User: The target is a plasmid stabilization protein from Bacteroidota: MIVKTKKSFNKDIDKISDSKLAQRIKETIEFIEKANTINQVHNLKKMKGDINAYRIRIGNYRLCFFFKNDIVELTIFAHRKDIYKYFP
The starting antibody Fv is: VH: EVQLVESGGGLVQPGGSLRLSCAASGFTSRNYFMNWVRQAPGKGLEWVSWIRIFLGTTYYADSVKGRFTISRDNAKNSLSLQMNSLRDEDTAVYYCARLLFLSDDDDDDVWGQGTTVTVSS VL: DIQMTQSPSSVSASVGDRVTITCRASQGIYNYLAWYQQKPGKAPKFLIYAASTLQSGVPSRFSGSGSGTDFTLTISSLQPEDFATYYCLQYRTYIVTFGGGTKVEIK

This is the structural model for those sequences.
Amino acid sequence: MIVKTKKSFNKDIDKISDSKLAQRIKETIEFIEKANTINQVHNLKKMKGDINAYRIRIGNYRLCFFFKNDIVELTIFAHRKDIYKYFP
Amino acid sequence: EVQLVESGGGLVQPGGSLRLSCAASGFTSRNYFMNWVRQAPGKGLEWVSWIRIFLGTTYYADSVKGRFTISRDNAKNSLSLQMNSLRDEDTAVYYCARLLFLSDDDDDDVWGQGTTVTVSS
Amino acid sequence: DIQMTQSPSSVSASVGDRVTITCRASQGIYNYLAWYQQKPGKAPKFLIYAASTLQSGVPSRFSGSGSGTDFTLTISSLQPEDFATYYCLQYRTYIVTFGGGTKVEIK
Repeated sequence: MIVKTKKSFNKDIDKISDSKLAQRIKETIEFIEKANTINQVHNLKKMKGDINAYRIRIGNYRLCFFFKNDIVELTIFAHRKDIYKYFP
Repeated sequence: EVQLVESGGGLVQPGGSLRLSCAASGFTSRNYFMNWVRQAPGKGLEWVSWIRIFLGTTYYADSVKGRFTISRDNAKNSLSLQMNSLRDEDTAVYYCARLLFLSDDDDDDVWGQGTTVTVSS
Repeated sequence: DIQMTQSPSSVSASVGDRVTITCRASQGIYNYLAWYQQKPGKAPKFLIYAASTLQSGVPSRFSGSGSGTDFTLTISSLQPEDFATYYCLQYRTYIVTFGGGTKVEIK
């Protein structure tokens, strides 16, 4: 699947200094790119409040995105306690 | 602000190799797409390649796939394009660009001035 | 690859004219279309993304429309600084494709 990013996501990953977390994020994005359908993605949950909103669990963090028009648009990467402040 | 400066253009014979560089300043994001776009004399724009810096993922136009390699030079905070097996049709001005449309960001479209590659006997 | 067919290849116009440039995709690209302006010897300048959204600092006489396969760039009242070559670009896929360009010339 095609993966694009919003400016908000780019700012979130710029703050990450943990190389193991960065590698897990990279591997998750690569798996999404290789996947043919959204249902192939592990740790996926559809979000309430928007038909296109999803999240993926990465430890205590969440990778939040919109899926529309066959494109994954990465929007937020944040701690699970903070995601509902900003997403969807 | 972000500035992009290309270098490494020149005259080369068919079958030769050349390495282009793109020095970036003011660039701190780890997930922007960095691109090479070329324009042959009197012709239109042709996208060549991009790299997503955070992931290291690369894509190439079919016309250059297998001959060109895009990479990041961490020591210089720069983008490179290694061009091998050069052909007459590779003669062009080569632009380095950060293109916002792949990142869906406003205000991020930045182009260098270009560097000229001439492939001639 | 998605082919982008741009027309006309050139247009001769006077200051104040309304200029319309079209771009057609070989398959559906939703609204993932951009427009660029290029003057001789210069790098391209970004004008429009998402088919119709003007980049900051672009004059309001520029407008874009369309979705799916058929797209239009319109210059409502041509100014002297608008004589240039215009390119559409699709970014629906990872392989990016430019149109052939439209040269806007002074009559």
How does it sit?

Model: All structures and outcomes here come from computation rather than experiment. Numbering runs sequentially along each chain. Heavy-chain F54 and L55 cover a helical patch formed by target I13, I25, K26 and I29, while heavy-chain R52 pairs with target E33. Light-chain Y94 lies against target I2 and hydrogen-bonds to the backbone of target V3.

User: What does heavy-chain S29->G/L102->F do?

Model: Initially, S29 grazes target N10 and D14, and L102 grazes target K4 and T5. The pair is expected to enhance affinity and becomes the template. F102 rests on target I2 and forms a backbone hydrogen bond with target T5, as does heavy-chain D104. The ring may seat CDR-H3 along the target strand, though glycine could also contribute.

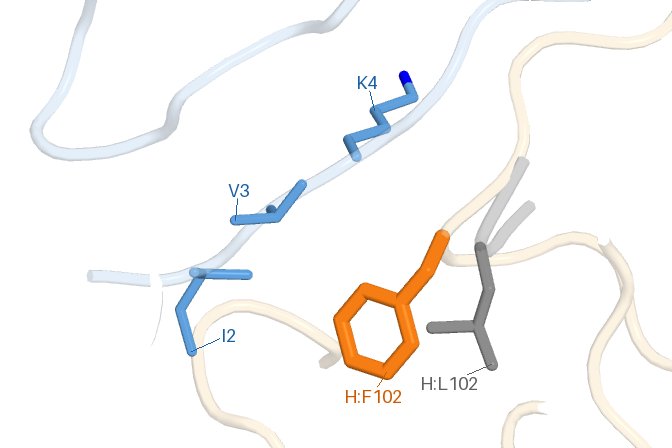
Heavy-chain L102->F is shown with the old side chain gray, the new one orange, and target I2, V3 and K4 blue. In every panel, a dashed line is a polar contact in that particular model; a bond that most other predictions lack is treated as absent in the text.

User: And heavy-chain F54->L/F102->Y?

Model: F54 spans target I13, I25, K26 and I29, and F102 meets target I2 and T5. This design scores far below the template. Y102 preserves its contacts, but L54 reaches only I13, suggesting that leucine underfills the patch.

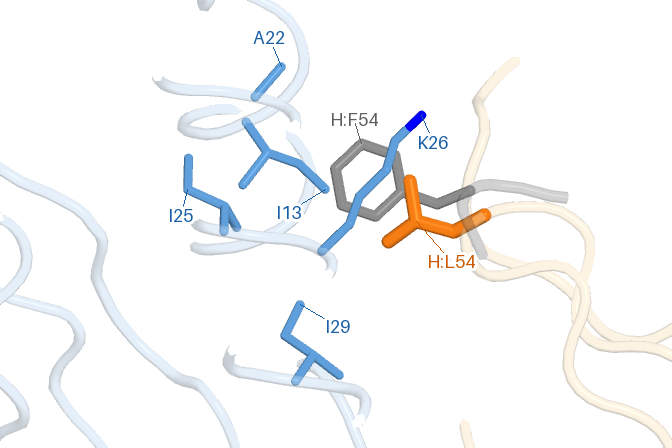
Heavy-chain F54->L appears with target I13, I25, K26 and I29.

User: What about heavy-chain F102->Y with light-chain N31->S?

Model: F102 sits by target I2 and T5, while N31 brushes target N69. The result is a much poorer predicted binder. Y102 keeps both partners, S31 has no steady one, and heavy-chain F54 loses target I29. The added hydroxyl might shift the fit.

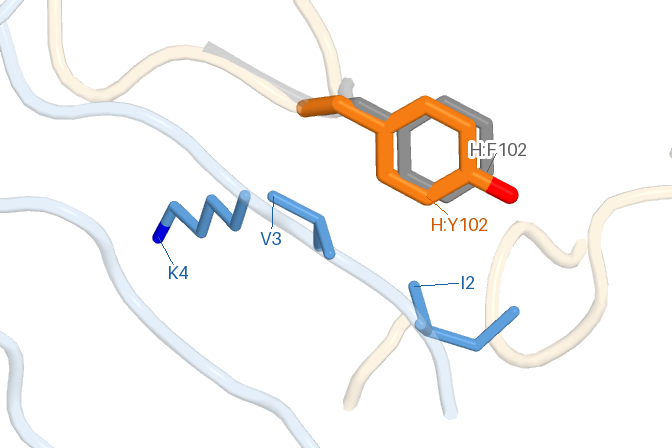
Heavy-chain F102->Y is drawn beside target I2, V3 and K4.

User: And heavy-chain F102->Y with light-chain T53->N?

Model: Unlike F102 on its target strand, T53 has no lasting contact. The pair is expected to reduce affinity. N53 stays uninvolved, Y102 retains its contacts, and heavy-chain F54 again loses target I29. Suspicion falls on the recurring tyrosine, although its own contacts offer no explanation.

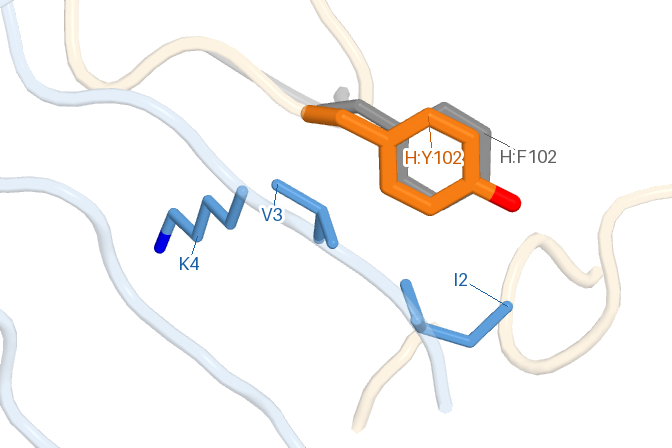
Target I2, V3 and K4 accompany heavy-chain F102->Y.

User: How does heavy-chain L55->V/D105->Y fare?

Model: L55 leans on target K26 and I29, while D105 touches target K7 and hydrogen-bonds to target N10. This design scores far above the template and replaces it. V55 meets target I29 and E30, Y105 lies against N10, and heavy-chain T57 gains a hydrogen bond to target E33. The shorter valine may let CDR-H2 settle against the helix, but either swap could drive the gain.

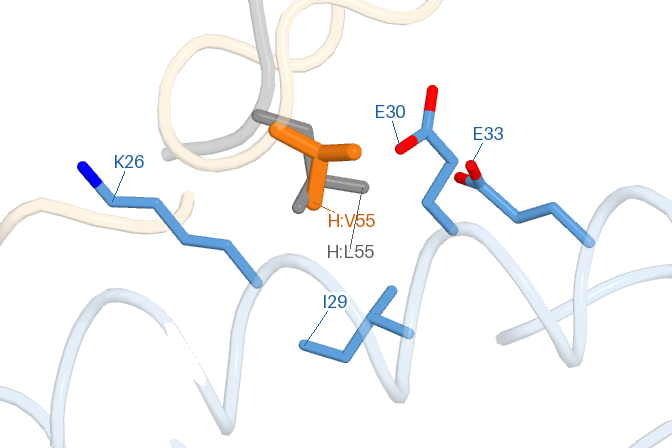
Heavy-chain L55->V appears with target K26, I29, E30 and E33.

User: What happens with heavy-chain V55->K/D104->Y?

Model: V55 contacts target I29 and E30; D104 touches target K6 and bonds through its backbone to target T5 and N10. The swaps are predicted to be very harmful. No reliable pose emerges, so blaming lysine's charge or tyrosine's bulk is guesswork.

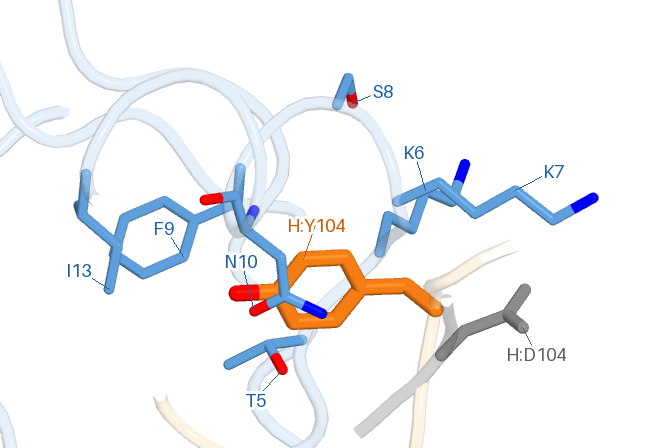
Heavy-chain D104->Y is overlaid on the earlier design's pose, near target T5, K6, K7 and N10.

User: And light-chain Y30->W/Y94->D?

Model: Y30 rests on target N69, and Y94 engages target I2 and the V3 backbone. This is a poorer predicted binder. W30 keeps N69, but D94 only skims I2 and loses the backbone bond. Aspartate is probably too short and polar here.

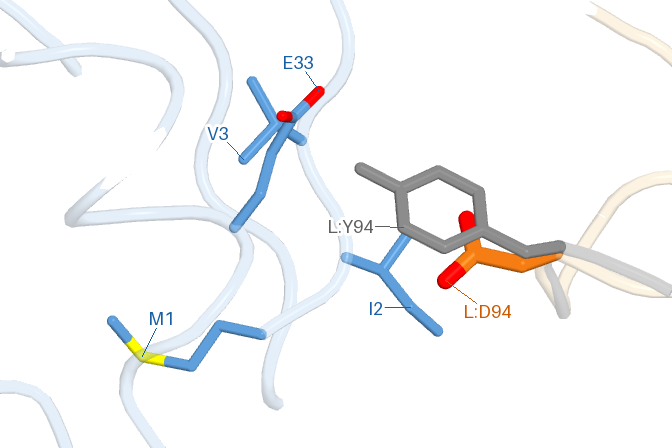
Light-chain Y94->D is shown with target M1, I2, V3 and E33.

User: What about heavy-chain F54->L with light-chain Y94->F?

Model: F54 fills the helical patch, and Y94 bonds to target V3. The design scores far below the template. L54 retains only target K26, while F94 touches target M1 and I2 but has no hydroxyl for the V3 bond. Both losses plausibly matter.

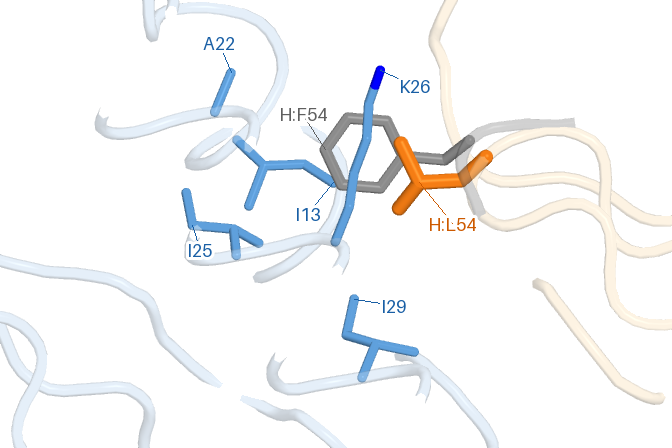
Heavy-chain F54->L is drawn among target I13, I25, K26 and I29.

User: And heavy-chain G29->Y with light-chain T93->E?

Model: G29 hardly reaches target D14, and T93 grazes target I2. Predicted affinity is about unchanged. Y29 finds no steady partner and E93 still grazes I2, so both positions seem peripheral.

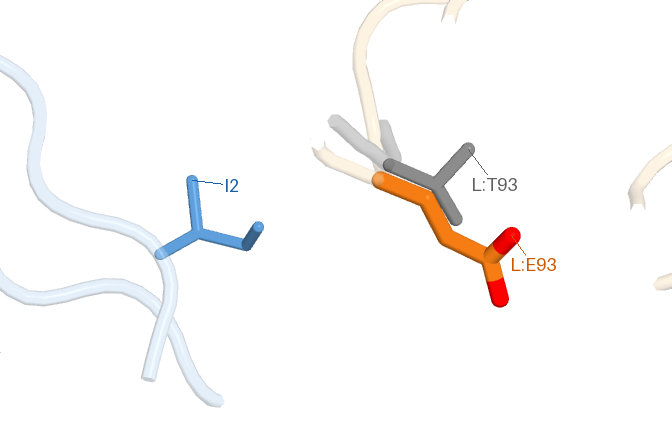
Light-chain T93->E appears beside target I2.

User: What does light-chain R92->Y/Y94->L do?

Model: R92 and Y94 hydrogen-bond to the target backbone at N69 and V3, respectively. The pair is predicted to be harmful. Y92 keeps its bond and adds contact with target I71, whereas L94 touches target I2 without bonding to V3. That missing bond is again a likely cause.

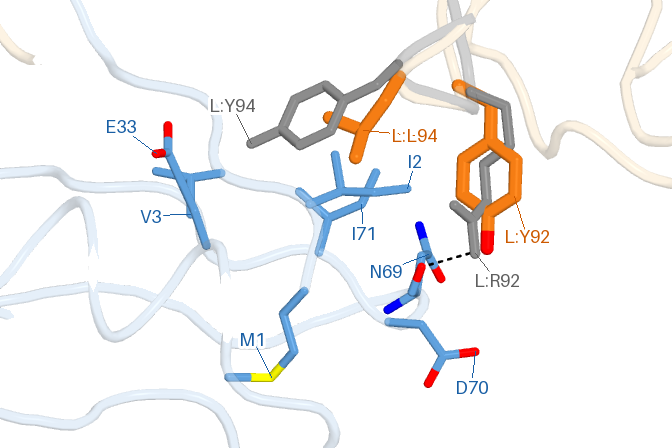
Light-chain R92->Y/Y94->L is shown with target I2, V3, N69 and I71.

User: How about light-chain Y30->Q/Y32->D?

Model: Y30 lies against target N69, and Y32 against target K4 and I71. The design scores about level with the template, which stays. Q30 hydrogen-bonds to N69 and D32 forms a salt bridge with K4, so polar contacts may compensate for the rings.

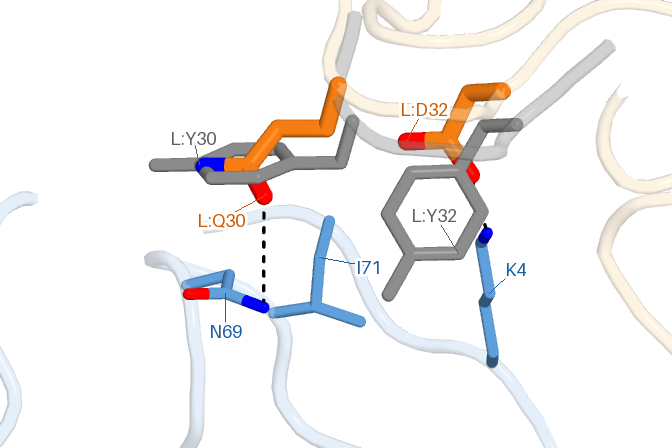
Light-chain Y30->Q/Y32->D appears with target K4, N69 and I71.

User: And heavy-chain F102->S/D106->W?

Model: F102 contacts target I2, K4 and T5, and D106 forms a salt bridge with target K7. The swaps are predicted to be harmless, without improving the template. S102 bonds to the T5 backbone, W106 has no stable contact, and heavy-chain S103 switches to target E73. The loop apparently can rearrange to manage without the phenylalanine.

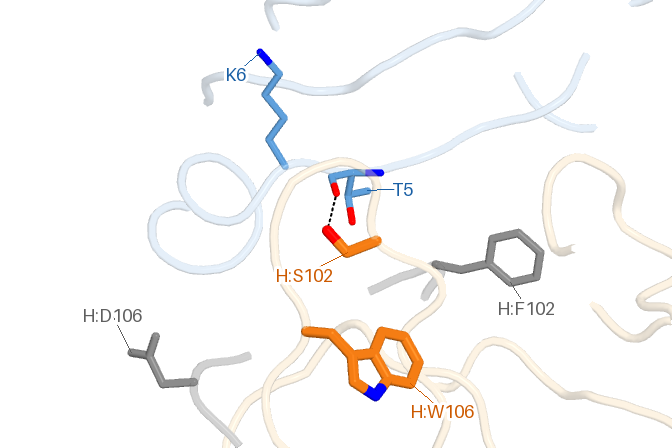
Heavy-chain F102->S/D106->W is shown near target T5 and K6, with the old binder overlaid on the new pose.

User: What about heavy-chain F54->Y with light-chain Y91->D?

Model: F54 covers the helical patch, and Y91 leans on target K4. Expected affinity stays much the same. Y54 keeps the whole patch, suggesting that an aromatic ring is what counts, while D91 trades packing for a salt bridge with K4.

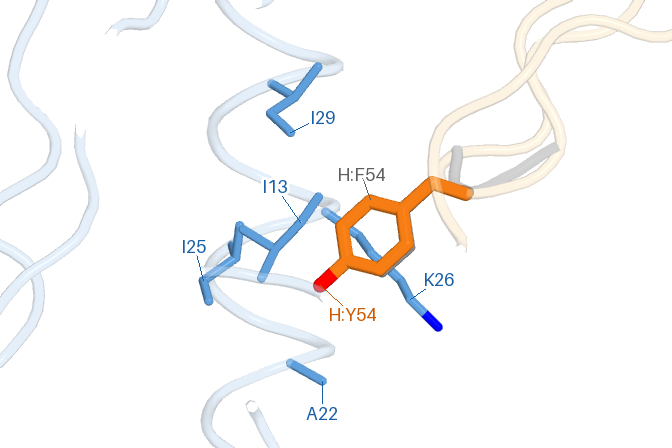
Heavy-chain F54->Y is drawn with target I13, I25, K26 and I29.

User: And heavy-chain N31->P/S103->V?

Model: Both original residues hydrogen-bond to target T5 and N10, and N31 also touches target I13. This is a comparable predicted binder. Neither replacement keeps those bonds, but heavy-chain R30 and Y32 form new interactions with target D14, perhaps offsetting the loss.

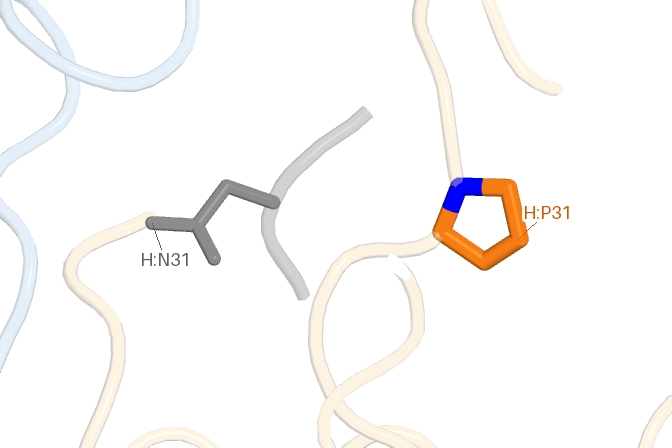
Heavy-chain N31->P is shown with the old binder overlaid on the new pose and no target residue near enough to draw.

User: What of heavy-chain S103->E with light-chain Y32->F?

Model: S103 bonds to target T5 and N10, while Y32 contacts target K4 and I71. The design scores roughly even with the template. E103 makes only glancing contacts and F32 keeps I71. A new salt bridge between heavy-chain D104 and target K6 may restore the balance.

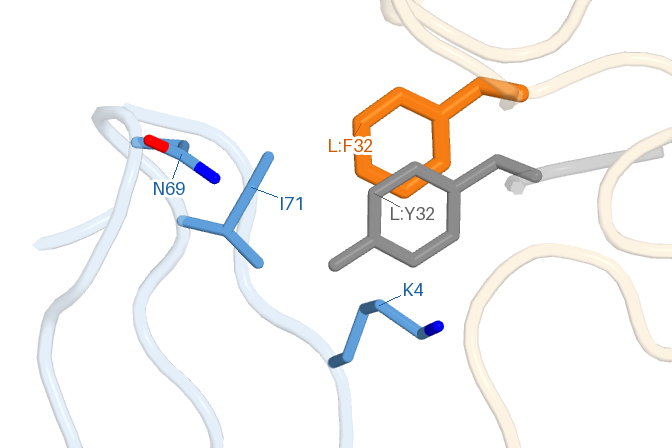
Light-chain Y32->F appears beside target K4, N69 and I71.

User: Which design comes out best overall?

Model: The template carrying heavy-chain S29->G/L55->V/L102->F/D105->Y is a far better predicted binder than the start, with a confidently modelled interface.
Its sequence is: VH: EVQLVESGGGLVQPGGSLRLSCAASGFTGRNYFMNWVRQAPGKGLEWVSWIRIFVGTTYYADSVKGRFTISRDNAKNSLSLQMNSLRDEDTAVYYCARLLFFSDYDDDDVWGQGTTVTVSS VL: DIQMTQSPSSVSASVGDRVTITCRASQGIYNYLAWYQQKPGKAPKFLIYAASTLQSGVPSRFSGSGSGTDFTLTISSLQPEDFATYYCLQYRTYIVTFGGGTKVEIK

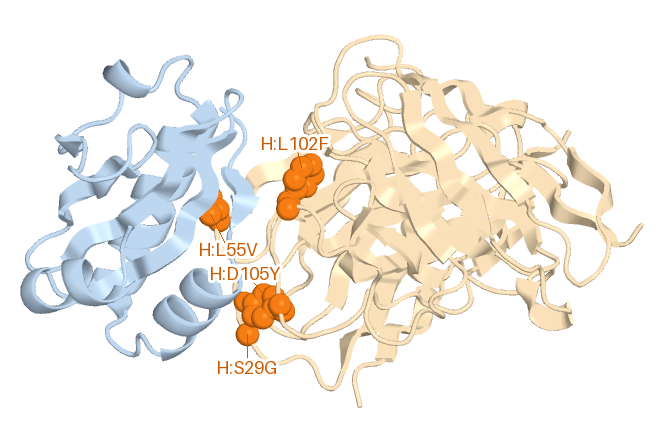
The whole complex shows the target pale blue, the binder pale orange, and side chains differing from the start as orange spheres.

User: What does this target want from a binder?

Model: The predictions favor phenylalanine or tyrosine at heavy-chain 54 to cover the helical patch, and tyrosine at light-chain 94 to reach the target V3 backbone. They favor compact heavy-chain V55 together with aromatic Y105, and a CDR-H3 that hydrogen-bonds to target T5, with phenylalanine at heavy-chain 102 suitable but replaceable. Near target K4, light-chain 32 and 91 each accept a ring or an aspartate.

Because the swaps come in pairs, individual effects remain inferences. The predictions argue against leucine at heavy-chain 54, tyrosine at heavy-chain 102, heavy-chain V55->K/D104->Y, and replacements at light-chain 94 that give up the backbone hydrogen bond.